Designing a nanobody against conjugal transfer protein TrbA

The target is the bacterial conjugal transfer protein TrbA: MIHEALRLIRVFHDLKQVELAEKLGVSKSHISEIEKGNKSPSLDLIQRYATEFKIPVSSIMFFAEELPNAKSGDKIRSKIAGKVIDILRFVERKADAEDAA

The starting nanobody, numbered sequentially along its chain: QVQLVESGGGLVQAGGSLRLSCAASGSSLIPAVMGWYRQAPGKQRDFLAVILRNGSAIYADSVKGRFTISRDNAKNTAYLQMNSLKVEDTAVYYCAATYSYSLDFDYWGQGTQVTVSS

Co-folded model of the target and the binder:
């Protein structure tokens, strides 16, 4: 689910909704409605997440599709999301280091 | 060989509604991403919406609130519900599909004309 993926990206980076809204140049209420699943995100907004967190748009899409739709507690989903986000960021850093070398 | 066939286009008065369909054939695999684009004469092709296999949707800001994308994976078909149509929505509407999560779509339909009259 795209709305849960975006929420978990924020939570993993230890950001409040208002802090993320400021970083992305949108209102806090816009972030809140998207994370609740009440509004679908625009492609422009997804690209802003990709730029801010250095996660390719395709990886955000993959995360949104493969994220389990479990009704279990948010802690289990946050742990899984954290490991996926760490892997995606590790791949990004390694690609940058190889280009710099 | 994957084929995409759009249908549902036509002439509609401003304020009206249309529902476009896009059927994918030629593969047993369900596309990871299906999307809708449009192109008015003399303009670049504009992104409208995409939908993931699980139903998650992403829209262009210009059509948010008026257009709704959906899909039926059993029929291998995507839909675009267009409400509150305006004359500026007049364009050829294209369906696109890919089996990756890249928005570099591999397959495109031939397009269907939508004309909105005042």
């Amino acid at each position: 689910m795209i709305h849960e993926a975006l929420r978990l990206i924020r939570v993993f980076h230890d950001l409040k909704q208002v802090e993320l809204a400021e970083k992305l140049g949108v209102s806090k209420s816009h972030i809140s409605e998207i994370e609740k699943g009440n509004k679908s995100p625009s492609l422009d907004l997804i690209q802003r997440y990709a730029t801010e967190f250095k996660i390719p748009v395709s990886s955000i899409m993959f995360f949104a599709e493969e994220l389990p739709n479990a009704k279990s507690g948010d802690k289990i989903r946050s742990k899984i999301a954290g490991k996926v986000i760490d892997i995606l960021r590790f791949v990004e850093r390694k690609a940058d280091a190889e280009d710099a070398a | 060989q994957v084929q995409l066939v759009e249908s549902g286009g036509g002439l509609v008065q401003a304020g009206g509604s249309l529902r476009l369909s896009c059927a994918a054939s030629g593969s047993s695999l369900i596309p990871a991403v299906m999307g809708w684009y449009r192109q008015a004469p003399g303009k670049q092709r504009d992104f409208l919406a995409v939908i993931l296999r699980n139903g998650s949707a992403i829209y262009a800001d210009s059509v948010k609130g008026r257009f709704t994308i959906s899909r039926d994976n059993a029929k291998n078909t995507a839909y675009l519900q267009m409400n509150s149509l305006k004359v500026e929505d007049t364009a050829v509407y294209y369906c696109a599909a890919t089996y990756s999560y890249s928005l570099d779509f591999d397959y495109w339909g031939q397009g269907t004309q939508v004309t909105v009259s005042s």

All structures and outcomes here are computed predictions, not laboratory measurements.

Q: In the binder's CDR2, L52 rests against target M61 and R53 forms a salt bridge with target E65. What does L52F/R53L do to the interaction?

A: It is predicted to loosen it greatly, so the starting design remains the reference, the best design so far. No reliable binding arrangement emerges. Added bulk or lost charge could be responsible, and this mutant cannot separate them.

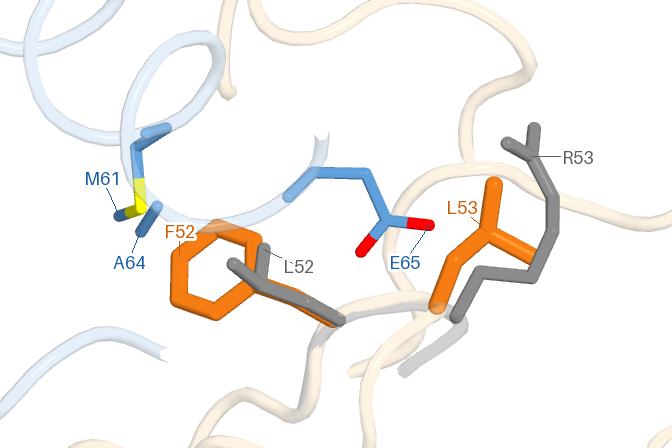
L52F/R53L overlaid on the reference pose near target M61, A64 and E65, with old side chains gray, new ones orange and target residues blue. Dashes in these pictures mark polar contacts in a single prediction; some don't hold up in repeat predictions, and the text doesn't count them.

Q: Binder A32, in CDR1, makes no consistent contact with the target. How would A32Y change the interaction?

A: It would be expected to strengthen it, and this mutant becomes the reference. Y32 makes no consistent contact either, but binder R53 now lies against target E65, and binder Y101 gains a hydrogen bond to it. The tyrosine may act indirectly by supporting neighbouring loops.

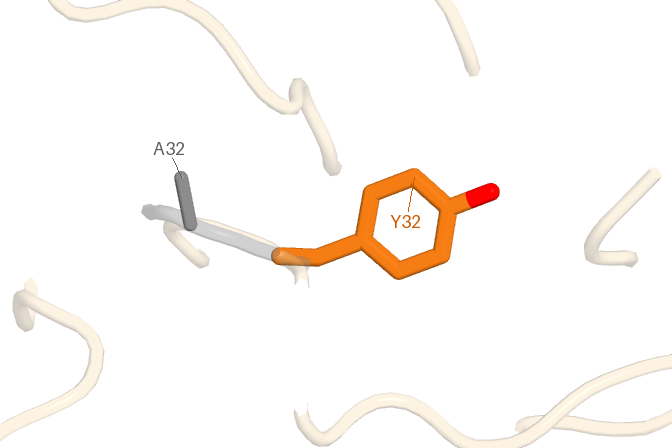
A32Y, with no target residue near enough to draw.

Q: Binder S102, in CDR3, only grazes target S58. How would S102Y change engagement with the target?

A: It strengthens predicted engagement and is carried forward. Y102 settles against target S58, probably because the ring reaches a helix surface that serine is too short to cover.

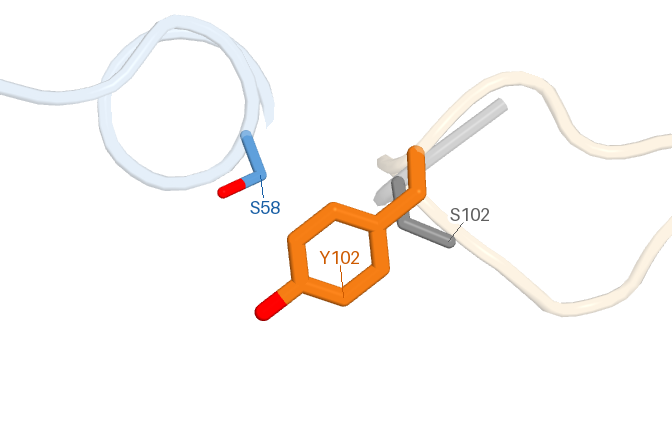
S102Y beside target S58.

Q: Binder N54, in CDR2, touches target M1 and E65, hydrogen-bonds to the backbone of target A64, and bonds through its own backbone to E65. Would you expect N54S to destabilise the complex?

A: Yes, the modelled complex is greatly destabilised, and the reference stands. S54 keeps the backbone bond and adds a hydrogen bond to target E65, but loses target M1 and A64, and neither it nor binder R53 nestles against E65. Asparagine's longer amide is probably needed to reach the target backbone.

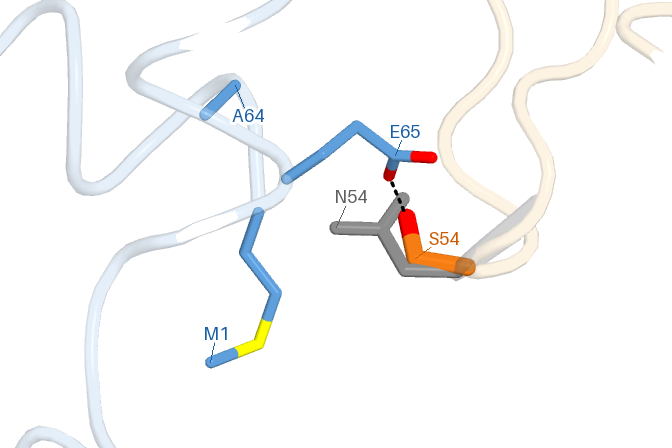
N54S with target M1, A64 and E65.

Q: Binder Y59, in CDR2, lies against target S40 and makes backbone-to-backbone hydrogen bonds with target P41 and L43. Binder Y101, in CDR3, covers target S58, M61, F62 and E65 and hydrogen-bonds to E65. What does Y59D/Y101R do to the interaction?

A: It loosens the predicted interaction severely and is discarded. The binder cannot be placed with confidence. Exchanging two aromatic rings for charged groups plausibly costs packing, though neither replacement can be blamed individually.

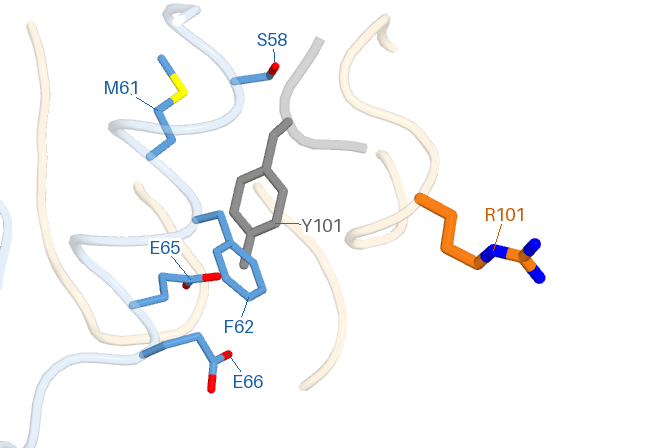
Y101R overlaid on the reference pose near target S58, M61, F62 and E65.

Q: Binder S56, in CDR2, touches target I2 and hydrogen-bonds to its backbone, while binder Y102 rests on target S58. How would S56R/Y102S change the interaction?

A: It would weaken it sharply in the prediction, so the reference is kept. No dependable complex appears. Earlier designs docked with S102, which suggests that arginine does much of the damage, perhaps by crowding the target's N-terminus.

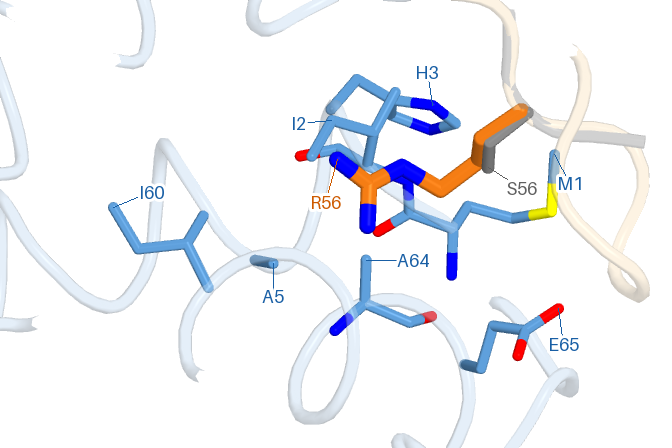
S56R overlaid on the reference pose near target M1, I2 and H3.

Q: Binder R53 meets target E65 through packing, a backbone hydrogen bond and a salt bridge, and binder S56 bonds to target I2. How would R53K/S56T change engagement?

A: It greatly weakens computed engagement and is dropped. Although both replacements are conservative, the binding geometry becomes uncertain. Lysine's shorter reach, threonine's extra methyl group or both may be at fault.

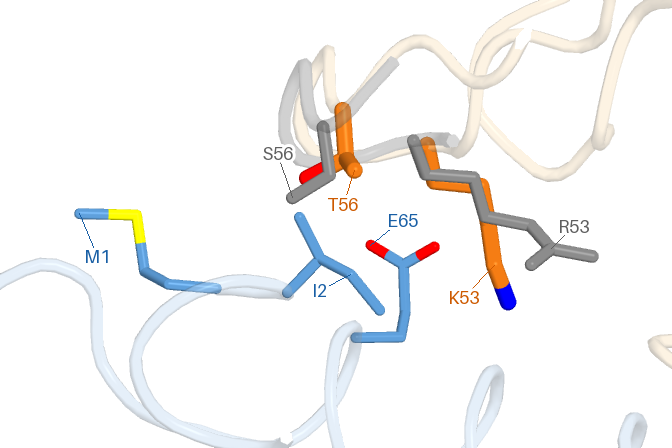
R53K/S56T with target M1, I2 and E65.

Q: Binder Y102 lies against target S58. Would you expect Y102V to destabilise the complex?

A: Yes, the complex is predicted to be less stable, and tyrosine stays. V102 only brushes target S58, as serine did, suggesting that a short side chain cannot span the gap even when hydrophobic.

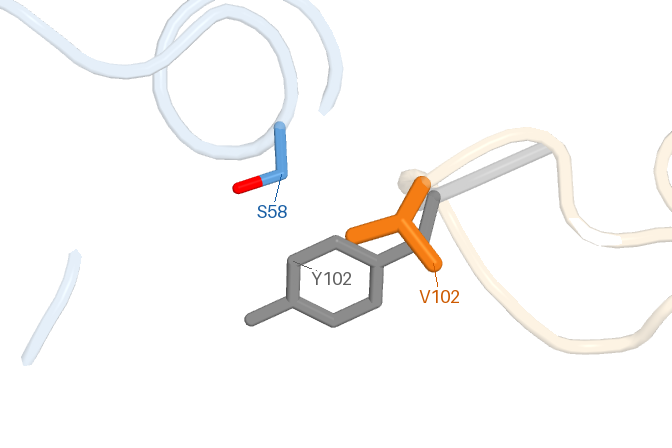
Y102V beside target S58.

Q: Binder R53 pairs its charge with target E65. What does R53K alone do to the interaction?

A: It loosens the modelled interaction, so arginine is retained. K53 keeps the packing and backbone bond but loses the salt bridge. Binder Y101 also loses its bond to target E65, and binder L103 its contact with target L43. Positive charge alone seems insufficient without arginine's longer reach and broad guanidinium group.

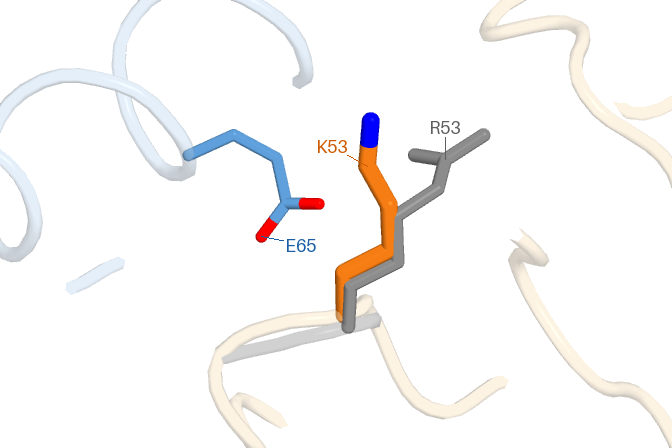
R53K beside target E65.

Q: Binder Y102 presents a hydroxyl-bearing ring to target S58. How would Y102F change the interaction?

A: It would be expected to weaken it, and the reference is unchanged. F102 still rests on target S58, so the contacts do not explain the loss. The hydroxyl may suit this polar spot, although no hydrogen bond to the target is seen.

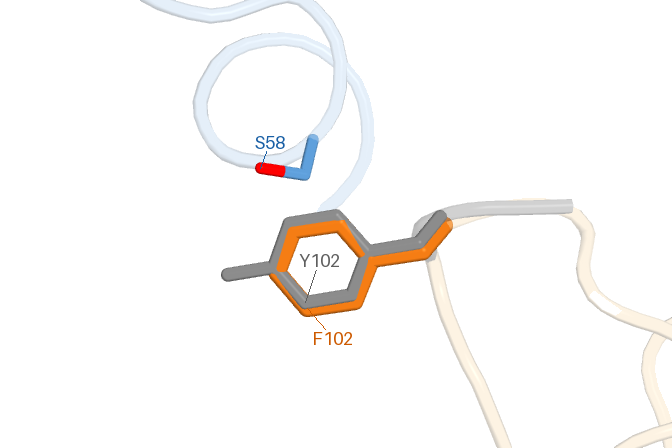
Y102F beside target S58.

Q: Binder Y101 covers target S58, M61, F62 and E65 and hydrogen-bonds to E65. How would Y101F change engagement?

A: It weakens predicted engagement drastically and is rejected. No convincing placement remains. Since only the hydroxyl is removed, its bond to the target glutamate is probably an important anchor.

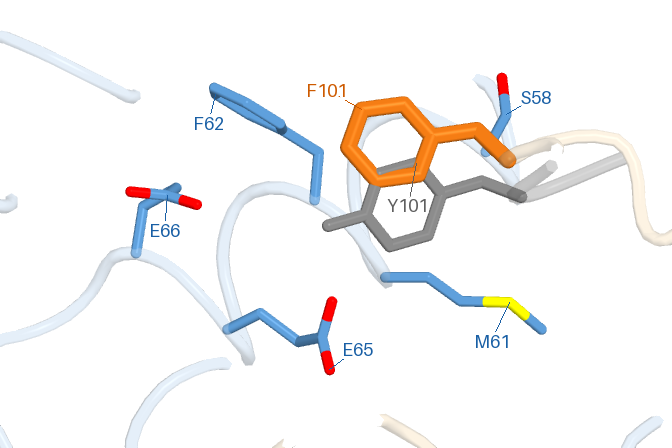
Y101F overlaid on the reference pose near target S58, M61, F62 and E65.

Q: In the reference, binder L52 touches target M61 and E65. Would you expect L52F alone to destabilise the complex?

A: Yes, a large destabilisation is predicted, and leucine stays. This replacement is enough to leave the docking unresolved even with binder R53 intact. A rigid ring probably fits poorly in the space leucine fills.

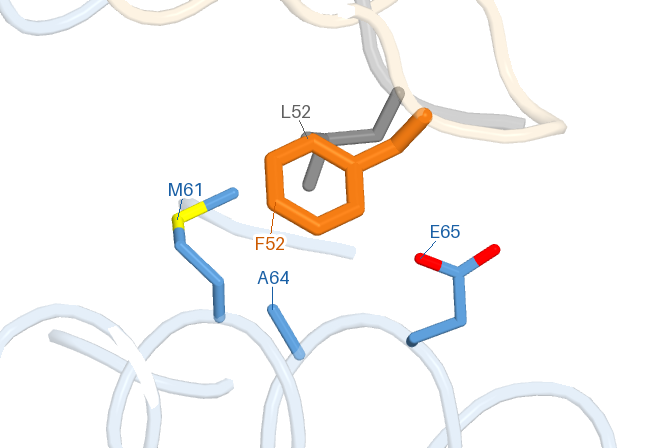
L52F with target M61, A64 and E65.

Q: Binder L52 sits against target M61 and E65, and binder S56 against target I2. What does L52W/S56T do to the interaction?

A: It greatly loosens the computed interaction, and neither replacement is kept. The binder has no well-defined position. Crowding by tryptophan would agree with the phenylalanine result, but threonine's share is unknown.

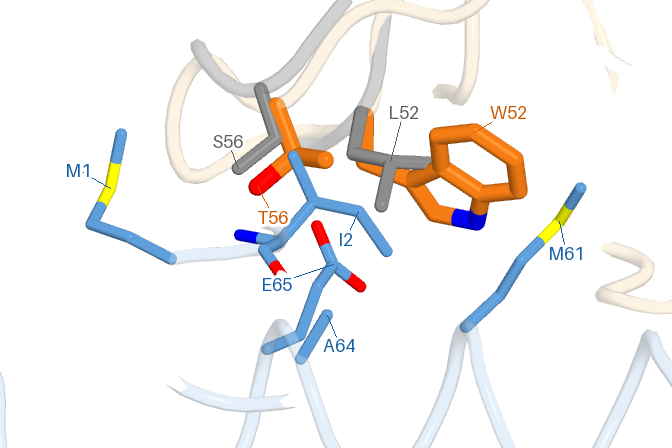
L52W/S56T overlaid on the reference pose near target I2, M61 and E65.

Q: Binder S56 hydrogen-bonds to the backbone of target I2, and binder Y101 to target E65. How would S56F/Y101I change the interaction?

A: It would weaken the modelled interaction severely, so the reference holds. No trustworthy arrangement is found. Neither new side chain can make those hydrogen bonds, and both differ in shape from the originals, so either could account for the loss.

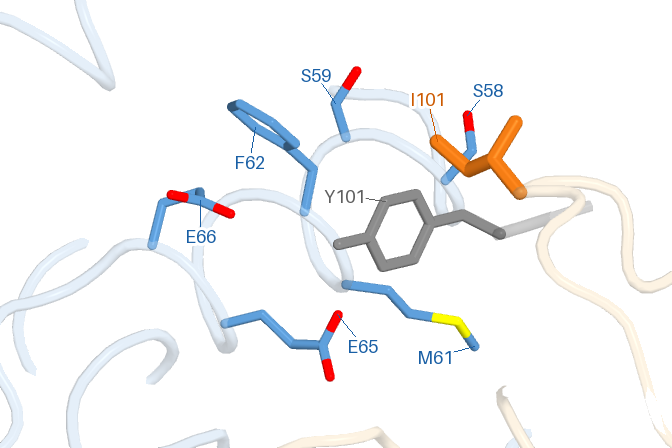
Y101I overlaid on the reference pose near target S58, M61, F62 and E65.

Q: Binder V33, in CDR1, has no lasting target contact, while binder A57, in CDR2, skims target I2, S40 and P41. How would V33I/A57T change engagement?

A: It strengthens predicted engagement, and both replacements enter the reference. T57 hydrogen-bonds to target S40, while I33 still lacks a lasting contact. Binder K64 gains a hydrogen bond to target H30, and binder L103 leaves target L43. The new hydroxyl beside a polar loop is a plausible cause, but I33 may also help from within the binder.

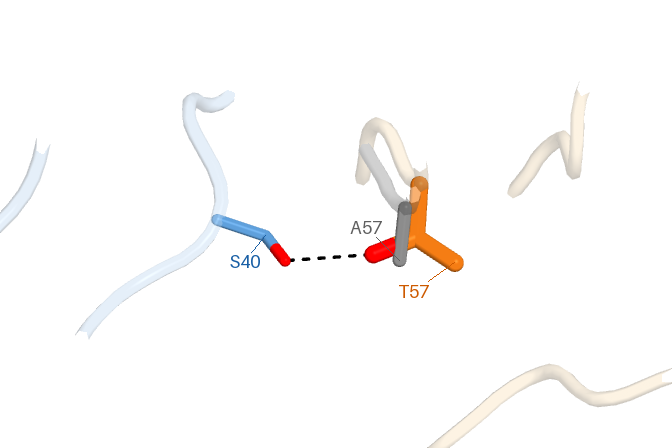
A57T beside target S40.

Q: Binder R53 retains its packing, backbone bond and salt bridge with target E65. Would you expect R53L to destabilise the complex?

A: Yes, the computed complex is far less stable, and the mutant is set aside. Its contacts cannot be assigned reliably. Leucine cannot pair with glutamate's charge, which supports a role for the salt bridge.

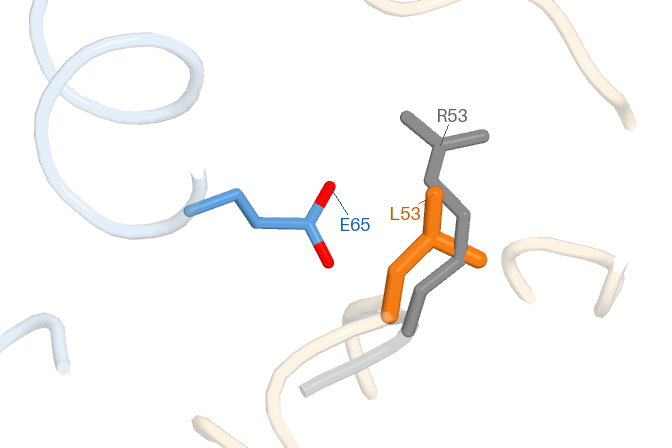
R53L overlaid on the reference pose near target E65.

Q: Binder R53 lays a long, charged side chain against target E65. What does R53M do to the interaction?

A: It is predicted to loosen it greatly, so arginine remains. Again no clear binding mode emerges. Methionine is long and flexible but neutral, so together with lysine and leucine it suggests that both arginine's charge and its shape matter.

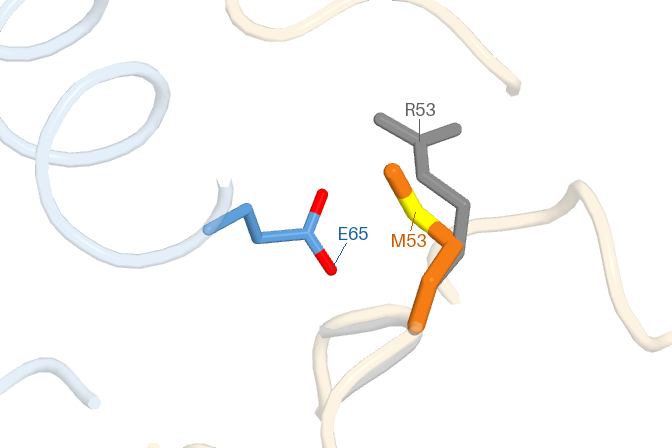
R53M overlaid on the reference pose near target E65.

Q: Binder I58, in CDR2, nestles among target L43, I46 and M61. How would I58R change the interaction?

A: It would be expected to weaken it drastically, and the reference stays. The binder finds no secure position, probably because arginine forces a long, charged side chain into a hydrophobic patch.

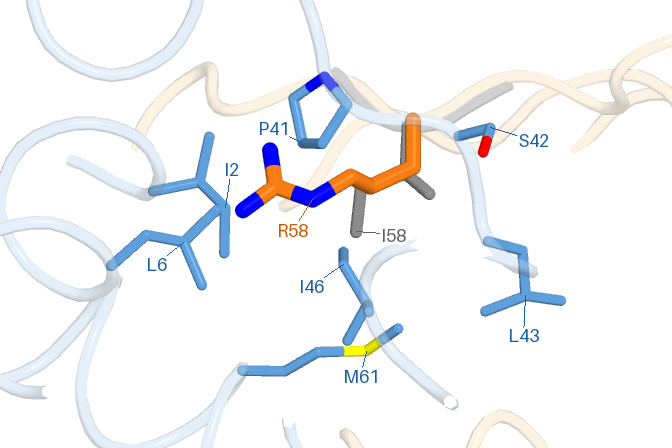
I58R overlaid on the reference pose near target L43, I46 and M61.

The best design overall is A32Y/V33I/A57T/S102Y. It is predicted to be far better than the start, with moderate confidence in its modelled interface.

Its sequence: QVQLVESGGGLVQAGGSLRLSCAASGSSLIPYIMGWYRQAPGKQRDFLAVILRNGSTIYADSVKGRFTISRDNAKNTAYLQMNSLKVEDTAVYYCAATYSYYLDFDYWGQGTQVTVSS

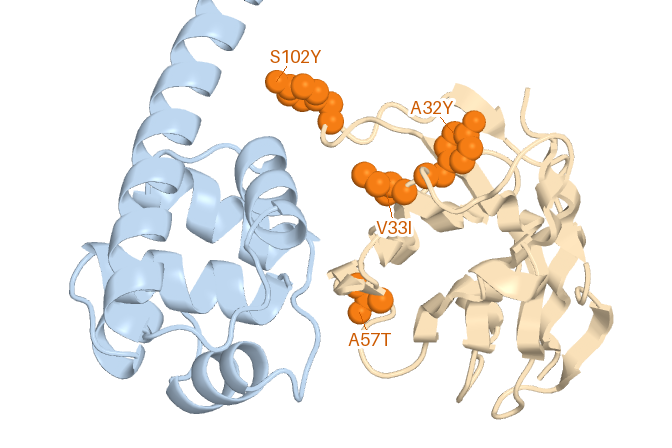
The final complex, with the target pale blue, the binder pale orange and side chains that differ from the start as orange spheres.

Against TrbA, the predictions favor a binder that surrounds target E65 with an arginine at 53 for the salt bridge, an asparagine at 54 that also reaches the backbone of target A64, and a tyrosine at 101 with its hydroxyl intact. They favor aliphatic side chains at binder 52 and 58, with isoleucine at 58 covering target L43, I46 and M61, and a tyrosine at binder 102 to reach target S58. Binder Y32 appears to help indirectly, while I33 and T57 are supported only as a pair.

The modelled interface also keeps binder S56 against the backbone of target I2 and binder Y59 along target S40 to L43, though neither is changed alone. The predictions argue against aromatic bulk at binder 52, lysine or hydrophobic residues at 53, serine at 54, arginine at 58, loss of the hydroxyl at 101, anything short or lacking a hydroxyl at 102, and probably large side chains at 56.